# Refining a nanobody against YgiN

The target was the quinol monooxygenase YgiN from Acinetobacter.

Target sequence: MSLVNILATIKFPEHKKDQAKQKLTDILQPSRDEAGNISYVLFEYKTQPNCFVFQEVWESEHAFEIHQKTAHFLSLLDYLKAHAESVDIQQLHSIDTE

Starting nanobody, numbered sequentially along the chain: EVQLQESGGGLVQAGGSLRLSCAASGSTVIIYRGGWYRQAPGKQREVVAVIQGSDSTNYVDSVKGRFTISRDNAKNTVYLQMNSLKPEDTAVYYCNVKYLGPGWKDEWGKGTLVTVSS

Modelled complex:
């Protein structure tokens, strides 16, 4: 019963940043509406606004697997393959010493 | 670096079954495409089965109804269930996994031999 923490860092060519921002923003509400989503937050770099970060928390691995099969996720994945300069997704362990 | 390890190959009589597994060791996050390919001696490597991120599957006609590809992202494993095996299925079977983690990755296994005797 362990939460799934995801950090995704995405960079686009500068000329694509506005369309990319819209496309990335479009996934937020559908992802938050998924039963297993605890949080789903998008950031852009303050000094490099063609670079974006998702911070995600899912209640289980199963919840994250369901997310990966949704239409909104698959659409975004296709967009990233065609247009992103780089994508780095990491699953993180929470550091909690209690 | 992620490494792929196939297992489950071997010698089987025609009509028999084998289950191939392809496990990724190391860090993967999203397997968005898995595939099994095969190469018989003197032939080009051919696609056998593909599973997409949507779990949509495609098969070469010669294995439809006999082979089933599946995956388990929690275990970073792609499977090929092979039923009703025929001598013409004899080949080295290779796993291919496309995944996203620290970048876009396309990895191949080293192959596992399947021999089907009549």
């Amino acid at each position: 019963m362990s939460l799934v923490n995801i950090l995704a860092t995405i960079k686009f060519p500068e000329h694509k940043k506005d369309q990319a921002k819209q496309k990335l923003t479009d996934i937020l509400q559908p992802s938050r509406d998924e039963a297993g989503n605890i949080s789903y937050v998008l950031f852009e770099y303050k000094t490099q606004p063609n670079c974006f970060v998702f911070q995600e928390v899912w209640e289980s691995e199963h919840a994250f697997e369901i997310h990966q099969k949704t239409a909104h996720f698959l659409s975004l994945l296709d967009y990233l393959k065609a247009h992103a300069e780089s994508v780095d997704i990491q699953q993180l362990h929470s550091i909690d010493t209690e | 670096e992620v490494q792929l390890q196939e297992s489950g190959g071997g010698l089987v009589q025609a009509g028999g079954s084998l289950r191939l597994s392809c496990a990724a060791s190391g860090s993967t996050v999203i397997i968005y495409r898995g595939g099994w390919y095969r190469q018989a001696p003197g032939k080009q490597r051919e696609v056998v089965a593909v599973i997409q991120g949507s779990d949509s599957t495609n098969y070469v006609d010669s294995v439809k109804g006999r082979f089933t590809i599946s995956r388990d992202n929690a275990k970073n494993t792609v499977y090929l269930q092979m039923n009703s095996l025929k001598p013409e299925d004899t080949a080295v079977y290779y796993c291919n996994v496309k995944y996203l983690g620290p970048g876009w990755k396309d990895e191949w296994g080293k192959g596992t031999l399947v021999t089907v005797s009549s």

All structures and binding effects described here were computed, and experiments would be needed to confirm them.

## Step 1: G101I

With G101I in CDR3, predicted binding was far weaker than for the starting template. The nanobody's Gly101 had formed a backbone hydrogen bond with target Ile89, which lies in a strand, and the variant could not be placed reliably. A branched side chain may be hard to accommodate where two backbones meet so closely.

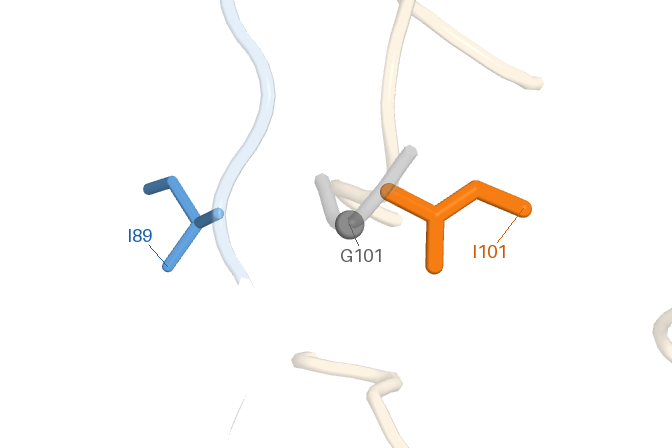
G101I is laid onto the template's pose near target Ile89, with the old side chain gray, the new one orange and target residues blue. Dashes in these pictures mark polar contacts in a single prediction; some don't hold up in repeat predictions, and the text doesn't count them.

## Step 2: Y32D+S54Y+D55P

The calculation strongly disfavored Y32D+S54Y+D55P. In the template, CDR1 Tyr32 rested against target Leu77 and Lys81, while in CDR2, Ser54 grazed target Leu74 and Asp55 formed a salt bridge with target Lys69. The variant had no dependable pose. Losing the aromatic ring or the charge pair could have mattered, but neither loss was tested alone.

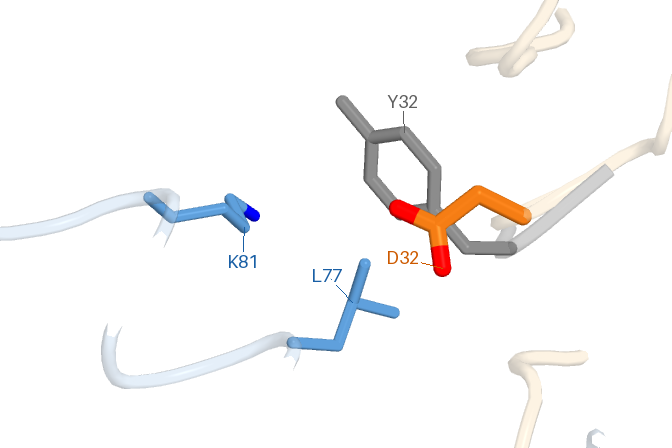
Y32D is overlaid on the template's pose beside target Leu77 and Lys81.

## Step 3: S54I+L100I+P102V

Predicted affinity was essentially unchanged by S54I+L100I+P102V, so the template stayed. The nanobody's Ile54 packed against target Leu74, Ile100 reached target Leu77 as well as Val87 and Ile89, and Ile30 gained contact with target Ile89. In CDR3, Val102 only skimmed the target strand, as proline had. The extra hydrophobic contacts brought no net gain.

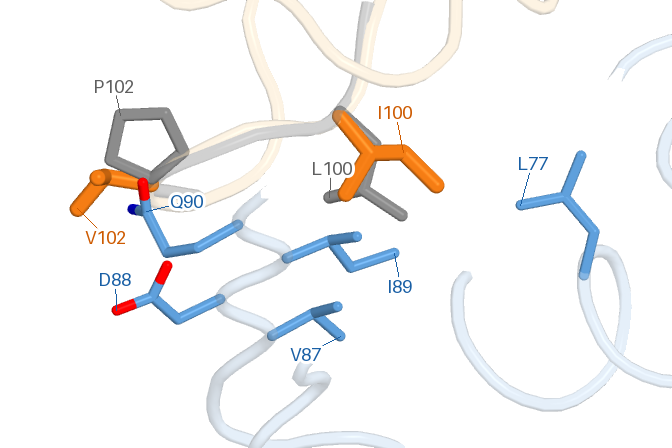
L100I and P102V are shown with target Leu77, Val87, Asp88, Ile89 and Gln90.

## Step 4: Q52E+P102S

Q52E+P102S made predicted binding stronger, and this variant became the template. CDR3 Pro102 had only brushed the target strand, whereas serine formed a hydrogen bond with target Asp88. Position 52 in CDR2 had no lasting target contact before or after. The new bond was a plausible source of the gain, although the two changes were not separated.

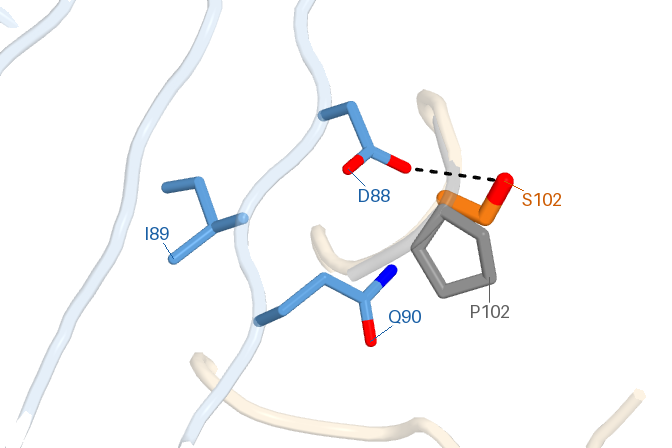
P102S appears beside target Asp88, Ile89 and Gln90.

## Step 5: G53I

Predicted affinity rose with G53I, which was carried forward. CDR2 Gly53 had made only glancing contact with target Gln68, Lys69 and Leu74, while isoleucine packed against Gln68. The added side chain probably filled space along this helical surface, enough to outweigh the loss of contact between the nanobody's Tyr32 and target Leu77.

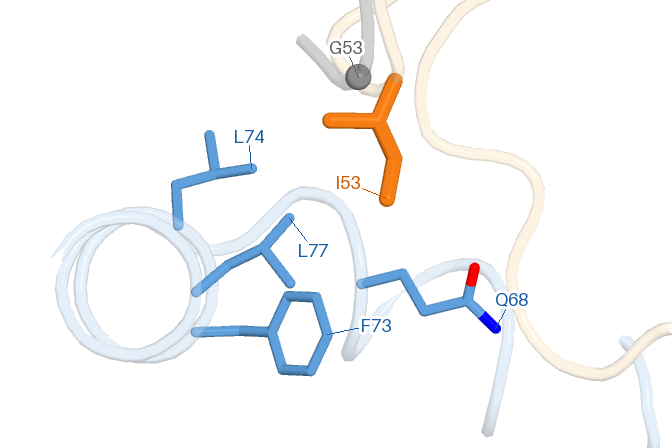
G53I is shown among target Gln68, Phe73, Leu74 and Leu77.

## Step 6: S27T+G101I

The S27T+G101I variant was expected to be a weaker binder than the template. CDR1 Ser27 had lightly touched target Gln90, and threonine made no steady contact. The nanobody's Ile101 kept the backbone bond to target Ile89. These small differences explained little, though step 1 cast suspicion on the isoleucine.

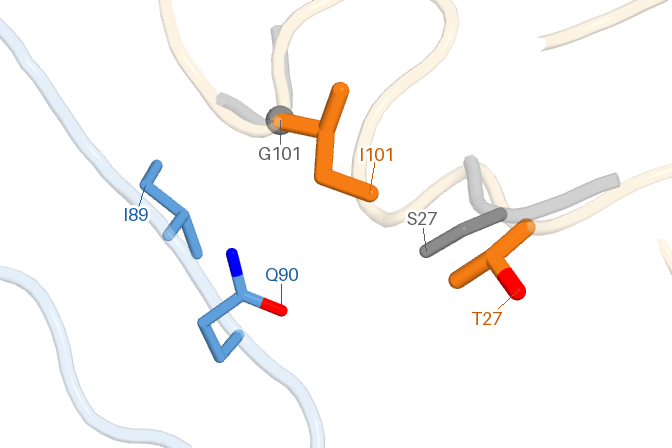
S27T and G101I are drawn with target Ile89 and Gln90.

## Step 7: Y32N+I53V

Predicted affinity fell sharply with Y32N+I53V. The template's Tyr32 had leaned on target Lys81 and its Ile53 on target Gln68, and no convincing complex emerged for the variant. Both replacements were smaller, so they may have withdrawn support from the target's helices. Their individual shares remained unknown.

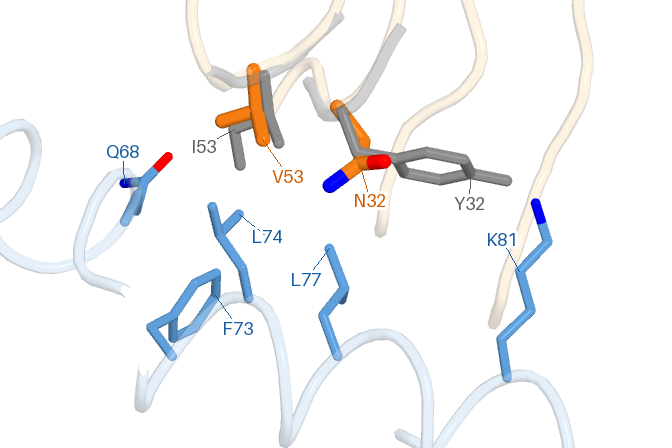
Y32N and I53V are laid onto the template's pose near target Gln68, Phe73, Leu74, Leu77 and Lys81.

## Step 8: S54D+L100Q+G101A

S54D+L100Q+G101A was heavily disfavored by the calculation, and the variant's placement was uncertain. The nanobody's Leu100 had covered target Val87 and Ile89, a nonpolar patch that would be a poor partner for glutamine's amide. The other changes put a charge near target Leu74 and a methyl group on the residue bonded to target Ile89. Any of these could have contributed.

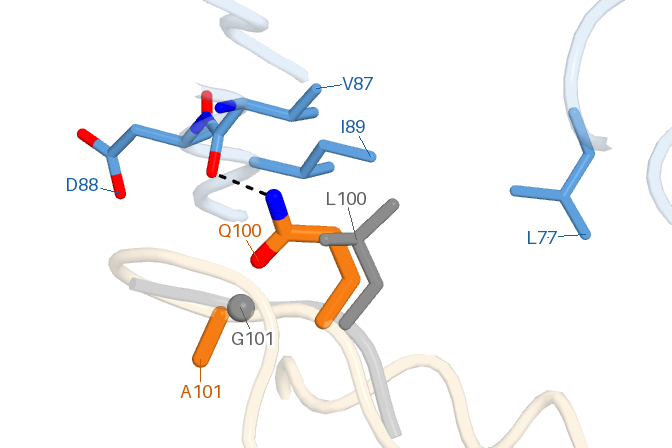
L100Q and G101A appear with target Leu77, Val87, Asp88 and Ile89.

## Step 9: T28P+G34M+L100I

The calculation favored T28P+G34M+L100I, and all three changes entered the template. CDR3 Ile100 packed against target Val87 and Ile89 as leucine had, while the nanobody's Ile30 gained contact with target Ile89. CDR1 positions 28 and 34 had no persistent target contact before or after. Proline and methionine might have helped indirectly by shaping that loop, but the contacts did not single out a cause.

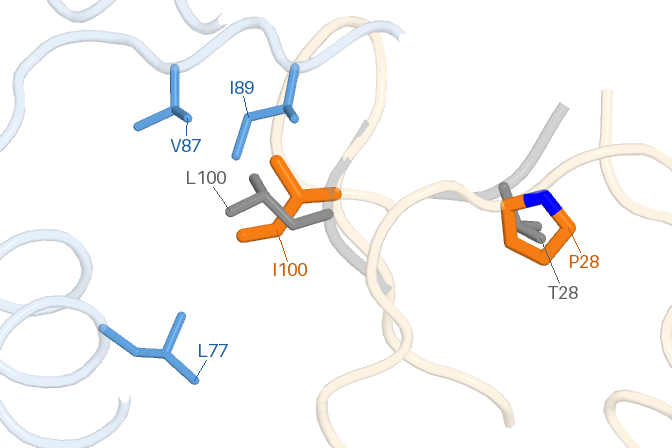
L100I and T28P are shown with target Leu77, Val87 and Ile89.

## Step 10: I100F+G101R+G103E

Predicted binding became much weaker with I100F+G101R+G103E. In the template, Ile100 lay against target Val87 and Ile89, while Gly101 and Gly103 bonded to the backbones of target Ile89 and Val87, respectively. The variant yielded no trustworthy pose. Three larger side chains, two of them charged, may have been too much for this closely paired stretch of CDR3.

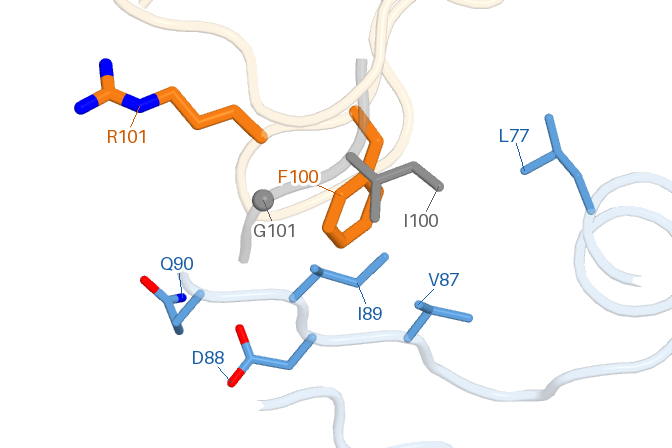
I100F and G101R are drawn near target Leu77, Val87, Asp88, Ile89 and Gln90.

## Step 11: G101Y

G101Y lowered predicted affinity. The nanobody's Tyr101 retained the backbone bond to target Ile89 and added packing against target Gln90. However, CDR3 Ser102, whose hydrogen bond partner in this template was target Gln90, lost that bond. The ring may have gained its contact at the expense of a more useful one.

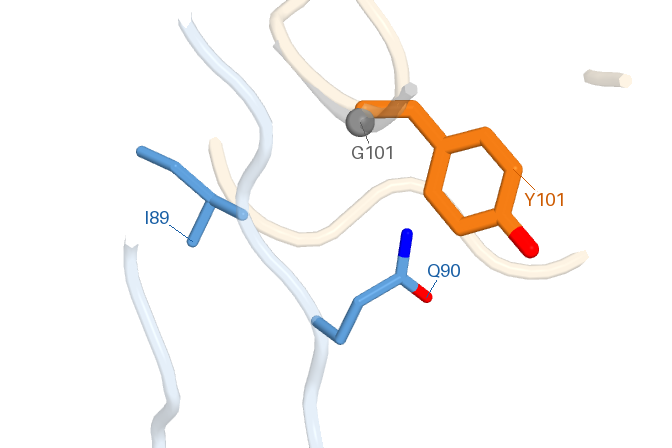
G101Y is shown beside target Ile89 and Gln90.

## Step 12: V29L+G101R

V29L+G101R was expected to give a weaker binder. CDR1 Leu29 kept valine's contacts with target Phe64, Ile89 and Gln90 and also reached target Ile6. CDR3 Arg101 preserved the backbone bond to target Ile89, but its long, charged side chain gained no contact. With no interaction visibly lost, the contacts did not account for the decline.

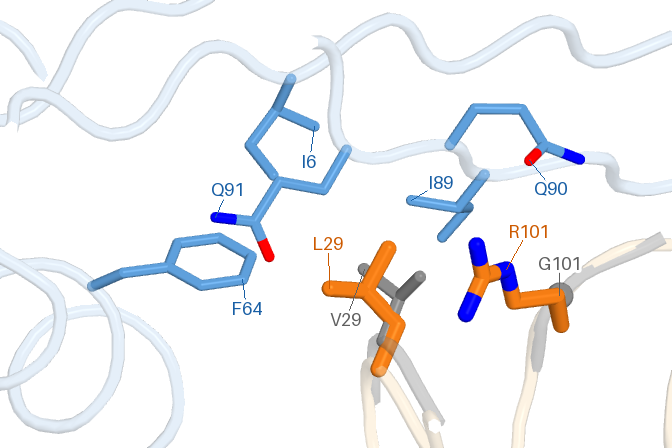
V29L and G101R appear with target Ile6, Phe64, Ile89, Gln90 and Gln91.

## Step 13: G101I

Applied alone to the current template, G101I weakened predicted binding. The backbone bond to target Ile89 survived, but the nanobody's Ile30 lost contact with target Gln68, and its Ile100 with target Val87. This suggested that making room for isoleucine disturbed the fit of both CDR1 and CDR3.

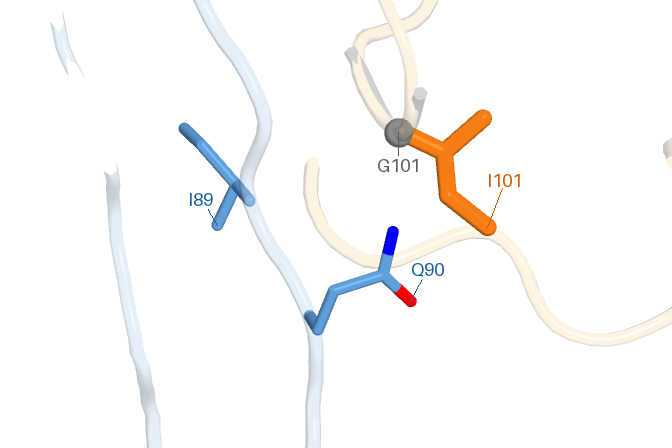
G101I is drawn next to target Ile89 and Gln90.

## Step 14: S54T+G101D+G103N

Predicted affinity fell with S54T+G101D+G103N. The nanobody's Thr54 packed against target Leu74, its Asn103 met target Ser86, and the backbone bonds to target Val87 and Ile89 held. As in step 11, the bond between CDR3 Ser102 and target Gln90 disappeared, a loss that may have outweighed the added packing.

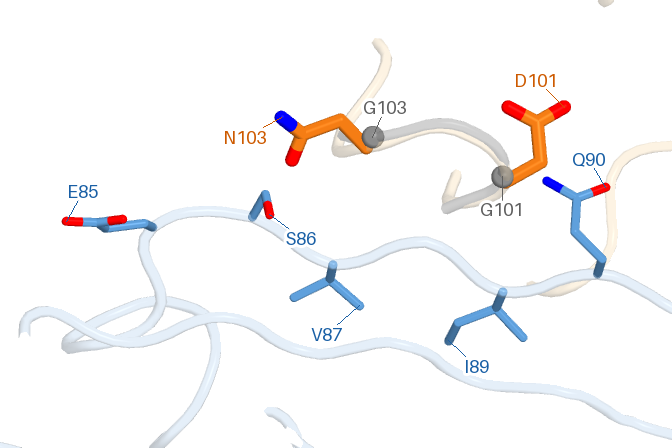
G101D and G103N are shown along target Glu85, Ser86, Val87, Ile89 and Gln90.

## Step 15: V29H+I53Q+G101Q

V29H+I53Q+G101Q was expected to be a far weaker binder. CDR1 His29 contacted target Gln90 and Gln91 and bonded to the latter's backbone, but gave up valine's packing against target Phe64 and Ile89. CDR2 Gln53 hydrogen-bonded to target Gln68 and touched target Leu74, while CDR3 Gln101 kept its backbone bond. Framework Asn73 lost its hold on target Glu65. The new polar bonds apparently could not make up for these losses.

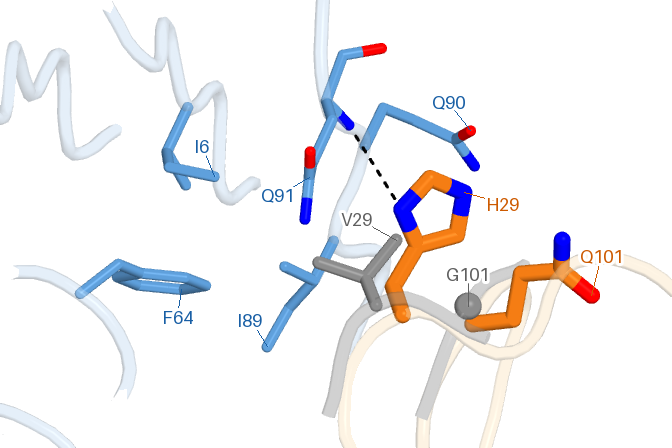
V29H and G101Q are drawn with target Ile6, Phe64, Ile89, Gln90 and Gln91.

## Step 16: I30R+I53V+S102G

With I30R+I53V+S102G, predicted affinity dropped steeply, and no reliable pose was found. CDR1 Ile30 had nestled among target Phe64, Gln68, Phe73 and Ile89, a largely nonpolar site likely to resist arginine's charge. The other changes shortened the side chain facing target Gln68 and removed the serine bonded to target Gln90, so no single change could be blamed.

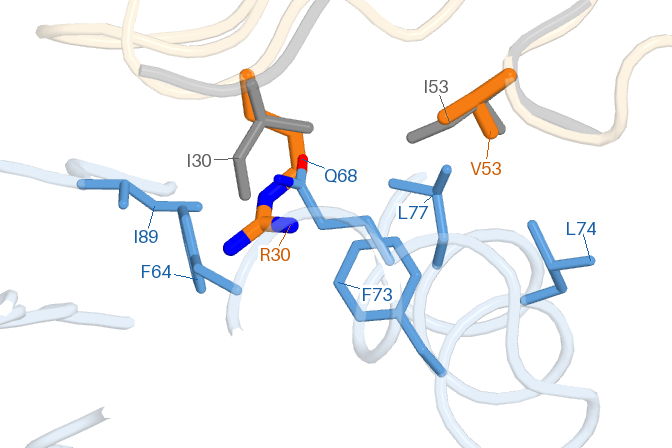
I30R and I53V appear among target Phe64, Gln68, Phe73, Leu74, Leu77 and Ile89.

## Step 17: G101S

G101S left predicted binding about the same and was not adopted. The nanobody's Ser101 made the same backbone bond to target Ile89 as glycine. Set beside the isoleucine and tyrosine results, this suggested that the position had room for a small side chain, though serine offered no advantage.

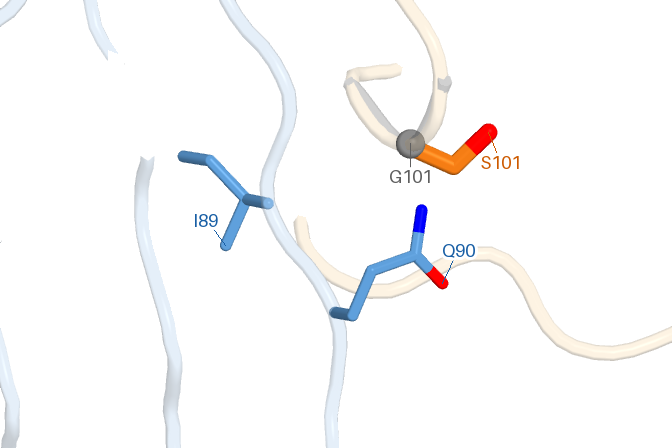
G101S is shown with target Ile89 and Gln90.

## Step 18: V29L+G101T

The calculation disfavored V29L+G101T. CDR1 Leu29 again added contact with target Ile6, and CDR3 Thr101 kept the backbone bond to target Ile89, so the contacts offered no clear explanation. Threonine branches close to the backbone, like isoleucine, and may have fitted poorly, but V29L was never tested alone.

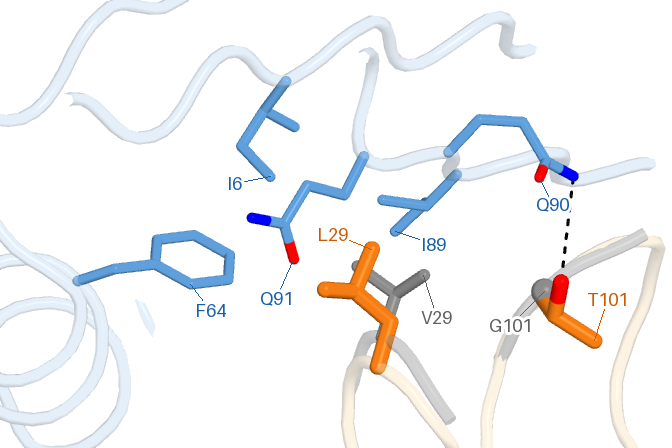
V29L and G101T are drawn near target Ile6, Phe64, Ile89, Gln90 and Gln91.

## The resulting design

The best design was the template from step 9, carrying T28P+G34M+Q52E+G53I+L100I+P102S. Its predicted binding was far stronger than that of the starting nanobody, and its interface was modelled with confidence.

Final sequence: EVQLQESGGGLVQAGGSLRLSCAASGSPVIIYRMGWYRQAPGKQREVVAVIEISDSTNYVDSVKGRFTISRDNAKNTVYLQMNSLKPEDTAVYYCNVKYIGSGWKDEWGKGTLVTVSS

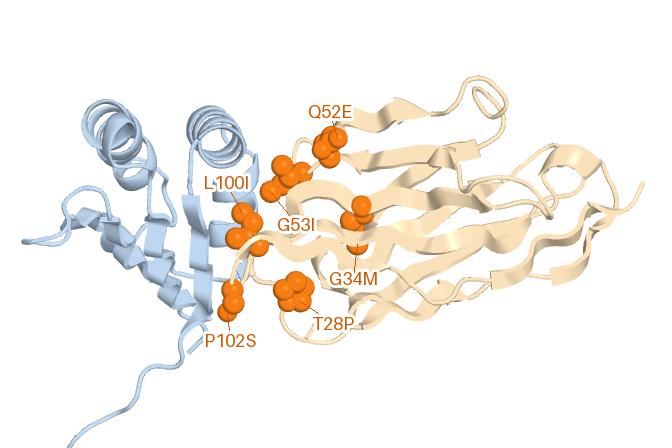
The whole final complex shows the target in pale blue and the nanobody in pale orange, with side chains that differ from the start as orange spheres.

## What this target wants from a binder

The predictions favored a CDR3 that paired with the target's strand, with Gly101 and Gly103 bonded to the backbones of target Ile89 and Val87. Binder position 101 did best as glycine or serine. Beside it, the favored designs had leucine or isoleucine at 100 over target Val87 and Ile89, and a small polar serine at 102 bonded to target Asp88 or Gln90. The binder's Trp104, never varied, spanned target Leu77, Leu80, Lys81 and Val87.

Toward the helices, the predictions favored aliphatic binder residues: Val29 and Ile30 around target Phe64, and Ile53 against target Gln68. G53I was the only gain traced to a single change. The best design also kept aromatic Tyr32 against target Lys81, acidic Asp55 paired with target Lys69, and framework Asn73 bonded to target Glu65.

The calculation disfavored bulky or branched residues at binder position 101, as well as combinations that put polar or charged residues at 29, 30, 32 or 100. Extra contacts alone did not ensure higher predicted affinity, particularly when existing packing or hydrogen bonds were lost in exchange.